# Side-chain changes at the interface of a minibinder and Helicobacter FlgN

The starting design is a 66-residue minibinder whose three helices lie against the helices of its target, the Helicobacter flagellar protein FlgN. All structures and outcomes described here are model predictions, not experimental results.

Target sequence: MVMQYLQGAIADLRTLIDYTKQDIESIKLAKHDEIFERNPKKDALIKEFETKKSLISQEMLALKNNNPQKEIKDLIDSRTQELFDEMSQALKELKKLNSSYAQIVFAVSEFFTSLMDKLIPKEAQTYGDKKSTPKSSINLLQIKA

Starting design: MLELEFDALFKKILEFLEKAYDNSDDDPDDKSLLKEFKELAKILRNAYRQFQIISGNDTSLDFFLN

Predicted starting complex, target first:
Amino acid sequence: MVMQYLQGAIADLRTLIDYTKQDIESIKLAKHDEIFERNPKKDALIKEFETKKSLISQEMLALKNNNPQKEIKDLIDSRTQELFDEMSQALKELKKLNSSYAQIVFAVSEFFTSLMDKLIPKEAQTYGDKKSTPKSSINLLQIKA
Amino acid sequence: MLELEFDALFKKILEFLEKAYDNSDDDPDDKSLLKEFKELAKILRNAYRQFQIISGNDTSLDFFLN
């Protein structure tokens, strides 16, 4: 049971790595529709991965409780240890890619915020410059969703 | 550190969108610009959420034993 959960968790992480690589390319090319399309798939994979982690924890706790005098490293075979190592390496790779993606998104957002500050009229500027004032009905609940 | 920067930037974008609501009219250039900021806010929010979940994630044996 634990080996199946480990294999599934690794597969989830590998798919998240692939999607995050695609998000990095999509954000660089301003292909925002591709990112929106992938986001619910990524959320589902994160949930699936965390579910499998919880199942692995239950199996490992059961194994320890049934063998309280042994160290956990002596209770798992070499193949299972390899899968734990592979999962940790996949998570390490995903952390690097996800951090890179987040930094790119942040930089893009900073740029647009800075541009927005230049476009919004100040009280000392000419009244009626509508091109420098973003004006529409925006529902903050839509952004929260 | 990056998490704190995300919070500050996201808050600034939300404040901008609220101000844009207060100044809304039918100007097509304003409508297009606001749509672009809405998209950016959603992308930033999703990236921030993903960053929080993944950066804090743990697969060490200590995690599985506790």

The binder's first helix runs along the target from A102 to I120. Its second lies between two target segments, roughly H32 to I46 and L94 to M116, while a loop and a short third helix reach target K53, F84 and L91. Each candidate is made from, and compared with, the best design so far, called the template.

## The helical faces and the adjoining loop

Changing I to M at position 13 improves predicted target engagement relative to the starting design. In the first helix, I13 only grazes target S109 and T113, whereas methionine settles against S109, and binder L44 gains contact with target F106. The flexible, unbranched chain probably fits this surface more closely. This candidate becomes the template.

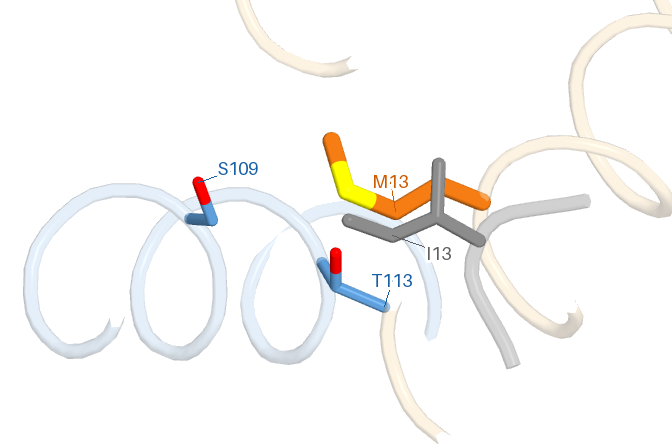
I to M at position 13, with the old side chain gray, the new one orange, and target S109 and T113 blue. Each close-up shows one of several predicted models, with close polar atoms joined by dashes; the text counts only contacts that most of the models share.

After D to E at position 27, E to Q at position 39 and F to Y at position 63, predicted affinity is about the same. Loop residue 27 makes no lasting target contact, and either ring at 63 rests on target K53. Q39 replaces a like-charge approach to target D33 with a hydrogen bond but loses target H32 and F36, effects that may cancel. The template stands.

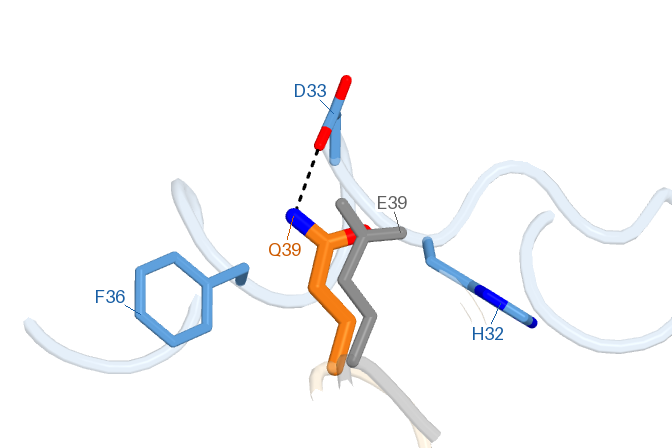
E to Q at position 39, with target H32, D33 and F36.

Together, L to I at position 2, F to Y at position 6 and F to M at position 51 are predicted to make the binder stick less tightly. Residue 2 stays off the target, Y6 loses target A102, and M51 exchanges target S99 for N98 and Y101. The binder shifts, drawing its E5 and L9 off target F106. Either phenylalanine replacement could be responsible, and none of the changes is kept.

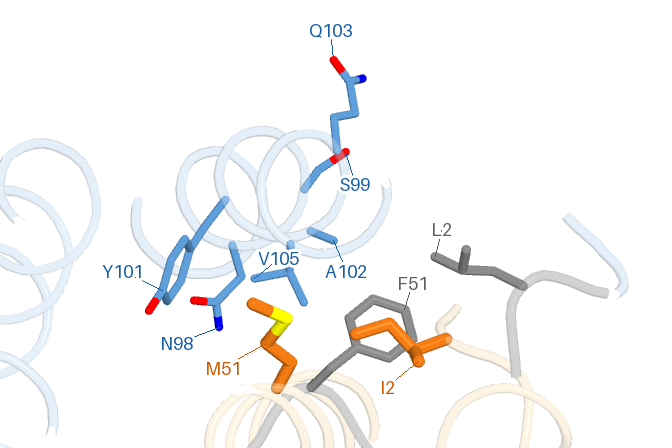
F to M at position 51 and L to I at position 2, with target residues including N98, S99, Y101 and A102.

For K to R at position 42, the computed change in binding is essentially none. Both long, positive side chains lie against target F36 from the second helix, apparently interchangeably. The template keeps lysine.

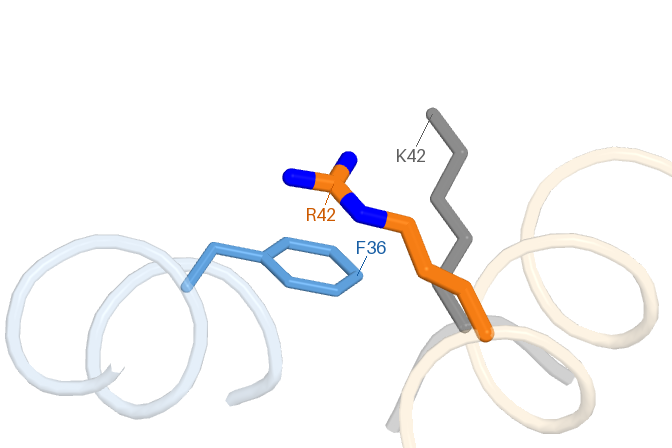
K to R at position 42, beside target F36.

If the binder is changed from N to A at position 57, it is expected to bind about as strongly. This loop residue gives up hydrogen bonds to target E50 and K53 but retains its contact with L91 and its backbone bond to K95. The lost bonds may be worth little more than bonds to water. Asparagine stays.

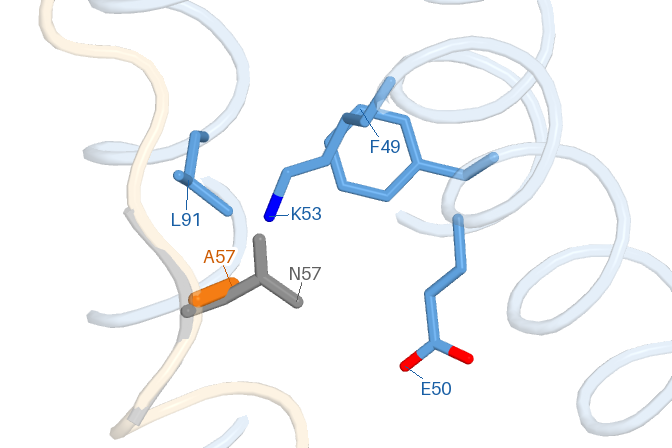
N to A at position 57, with target F49, E50, K53 and L91.

## The second helix and its neighbours

With F to L at position 6, L to I at position 33 and A to R at position 47, predicted engagement falls far below the template's. Originally, F6 meets target A102 and F106, L33 meets F112 and M116, and A47 meets Y101 and V105. The candidate cannot be placed reliably, so its contacts are unknown. A long, charged arginine may not fit alanine's hydrophobic site, although its effect is not isolated. All three changes are dropped.

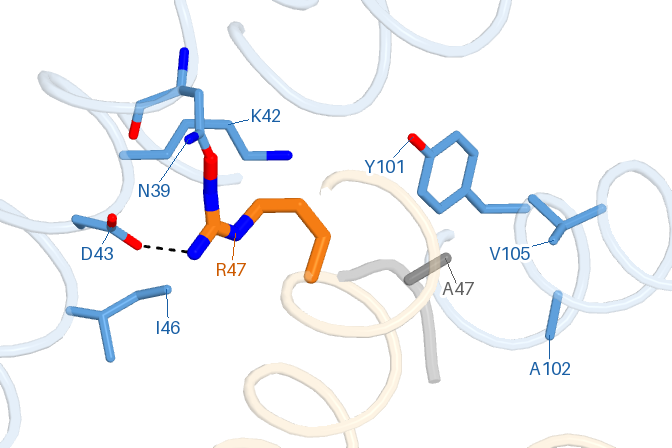
A to R at position 47, with target residues including Y101, A102 and V105.

After E to D at position 36, I to T at position 43 and R to V at position 49, predicted affinity is much lower. The shorter D36 loses target F112, and V49 cannot form the salt bridge to target D43. Where I43 touches target H32, I35, F36 and V105, the smaller, polar threonine keeps only I35. The binder also shifts. Lost packing and lost charge pairing could both contribute, and the template is retained.

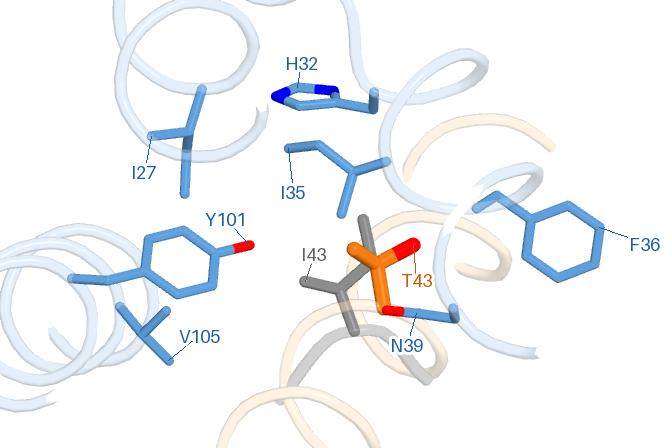
I to T at position 43, with target residues including H32, I35, F36 and V105.

Combining E to G at position 39, L to F at position 40 and I to V at position 54 loosens the binder's predicted hold. Glycine loses the hydrogen bond to target H32 and may weaken the helix, while binder K42 leaves target F36. F40 additionally reaches target I27 and H32, and V54 keeps the same partners. The added aromatic contact evidently does not rescue the combination, which is set aside.

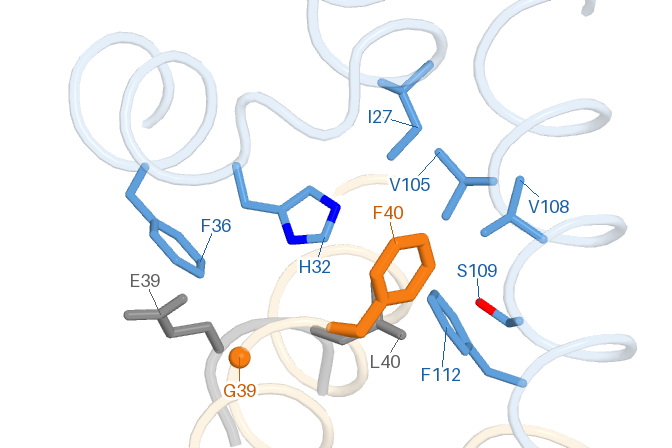
L to F at position 40 and E to G at position 39, with target residues including I27, H32, F36 and F112.

For N to W at position 57, the predicted difference in binding is negligible. The large ring reaches target L13, L16, I46 and F49 and still hydrogen-bonds to E50. However, the loop loses its hydrogen bonds to target K53 and S88, perhaps offsetting the new hydrophobic contact. Tryptophan is not adopted.

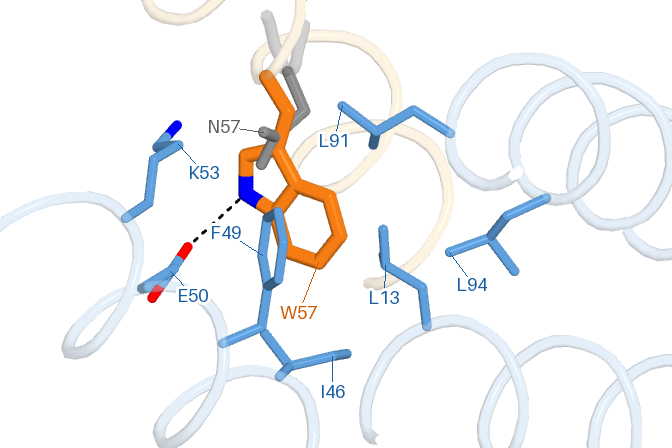
N to W at position 57, with target residues including L13, I46, F49 and E50.

If the binder carries E to Q at position 36, it is expected to bind about as strongly as before. Both side chains lean on target F112, suggesting that reach matters more here than charge. The template keeps glutamate.

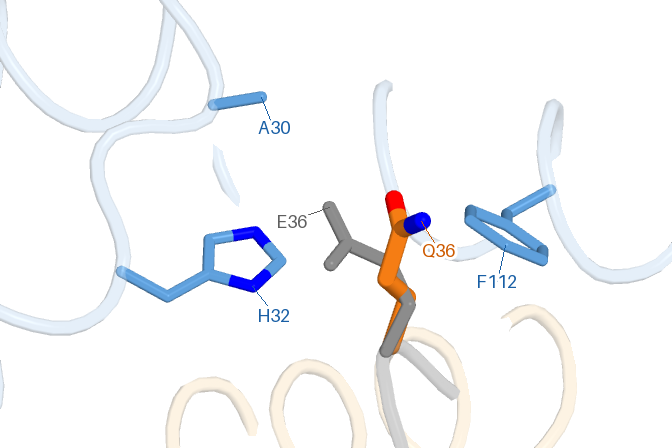
E to Q at position 36, with target A30, H32 and F112.

Changing A to Y at position 47 greatly reduces predicted engagement. Tyrosine retains alanine's partners, target Y101 and V105, and adds hydrogen bonds to the backbone of N98 and A102. Yet the binder moves: its E5 and L9 lose target F106, and its F6 loses target A102. The ring seems to make room for itself at the first helix's expense, so alanine stays.

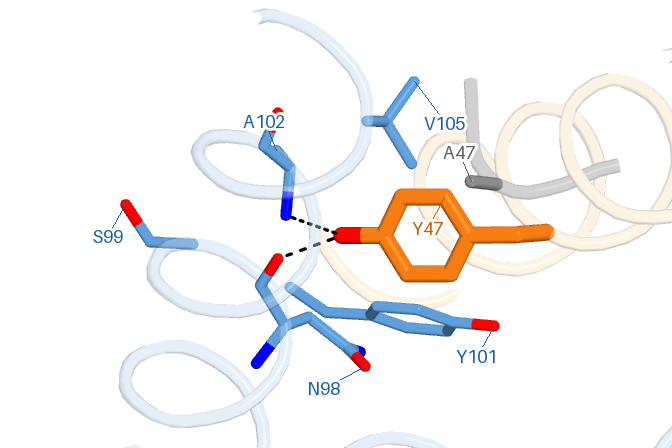
A to Y at position 47, with target N98, S99, Y101, A102 and V105.

## The first helix and surrounding contacts

After D to K at position 7, L to Q at position 9 and N to S at position 46, predicted affinity is higher. Q9 preserves leucine's contacts with target F106, S109 and E110 while adding hydrogen bonds to T113 and the S109 backbone. S46 turns a simple contact with target N39 into a hydrogen bond, and binder Q50 gains packing against target K42. Residue 7 has no stable target partner in either form. Better polar pairing plausibly explains the gain, though no change is tested alone. All three join M13 in the new template.

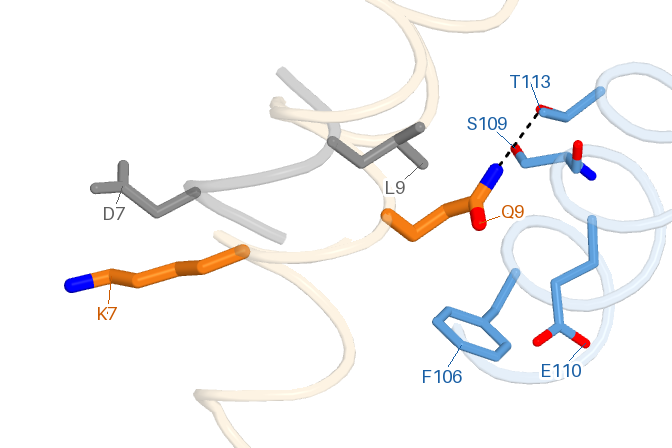
L to Q at position 9 and D to K at position 7, with target F106, S109, E110 and T113.

Put simply, L to V at position 40 is predicted to make the binder stick less tightly. Valine still meets target V108, S109 and F112, but binder L34 loses target M116 and binder I54 loses target I46. Shorter and less suited to a helix, valine may seat the second helix less well. Leucine is retained.

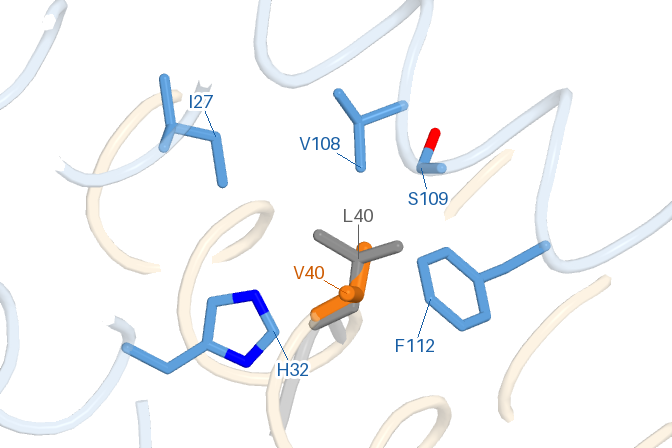
L to V at position 40, with target residues including V108, S109 and F112.

For A to L at position 20, the computed change in binding is a decrease. This first-helix alanine has no persistent target contact, whereas leucine reaches target I120. Binder L34 meanwhile loses target M116, so the added bulk may disturb nearby packing. The change is discarded.

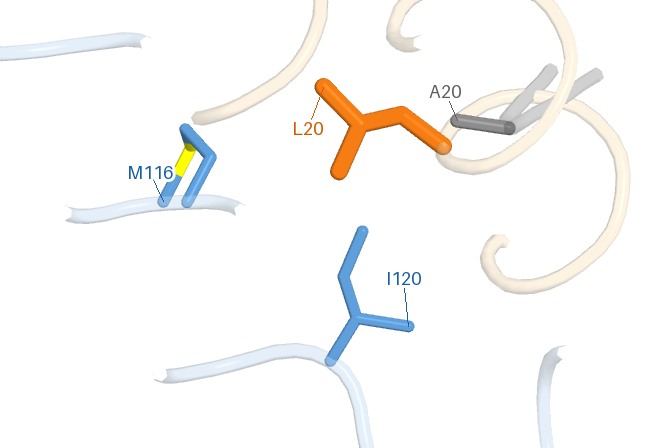
A to L at position 20, with target M116 and I120.

If the binder receives M to S at position 1, F to A at position 37 and N to A at position 57, it is expected to bind less strongly. S1 loses target F106, and A37 keeps target F112 but loses T113 and M116. A57 again sheds its side-chain hydrogen bonds. Because that change alone is neutral in the earlier template, lost hydrophobic contact at 37 or 1 is the likelier cause. The template stands.

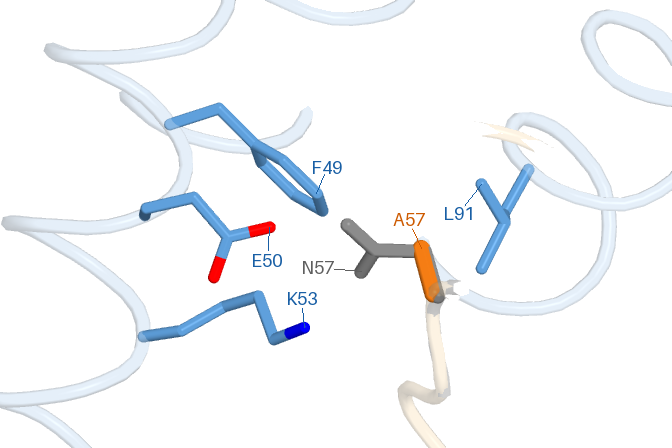
N to A at position 57, shown among target F49, E50, K53 and L91.

With F to Y at position 63 alone, predicted engagement is comparable to the template's. Either third-helix ring lies against target K53, and the hydroxyl finds no new partner. Phenylalanine stays.

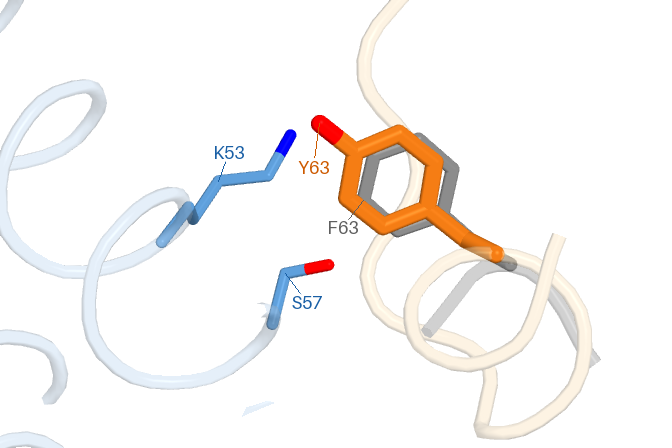
F to Y at position 63, with target K53 and S57.

After L to A at position 17, predicted affinity is lower. Leucine reaches from the first helix to L140 in a target loop, but alanine falls short, and binder L34 again loses target M116. The larger side chain may both cover the target and brace the binder's helices. It is retained.

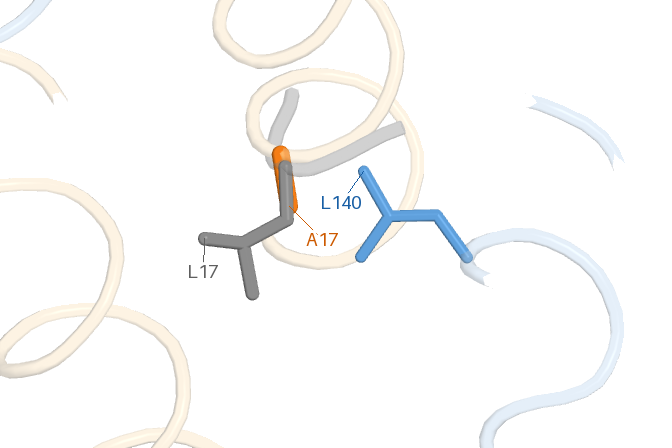
L to A at position 17, beside target L140.

## The interface as a whole

The best design carries D to K at position 7, L to Q at position 9, I to M at position 13 and N to S at position 46. Its predicted binding is far better than the starting design's, and its interface is modelled with confidence.

Final design: MLELEFKAQFKKMLEFLEKAYDNSDDDPDDKSLLKEFKELAKILRSAYRQFQIISGNDTSLDFFLN

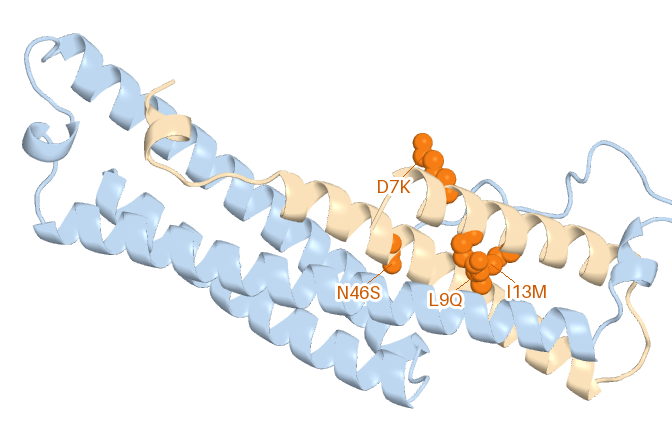
The final complex, with the target pale blue, the binder pale orange and the side chains that differ from the start as orange spheres.

The predictions favor a closely fitted hydrophobic face against the target stretch from Y101 to I120. Single changes support flexible methionine at binder position 13, leucine at 17 and 40, and small alanine at 20 and 47. Grouped changes suggest, less firmly, keeping phenylalanine at 6, 37 and 51, isoleucine at 43, and arginine at 49 opposite target D43. With the same caveat, they favor neutral hydrogen-bonding side chains at 9 and 46, facing target S109, T113 and N39.

Binder positions 36, 42 and 63 tolerate the conservative single replacements tried, and 57 accepts both alanine and tryptophan, all without predicted gain. The predictions argue against shortening the leucines at 17 and 40, and against bulk at 20 or especially 47, where a new local contact comes with losses elsewhere along the interface.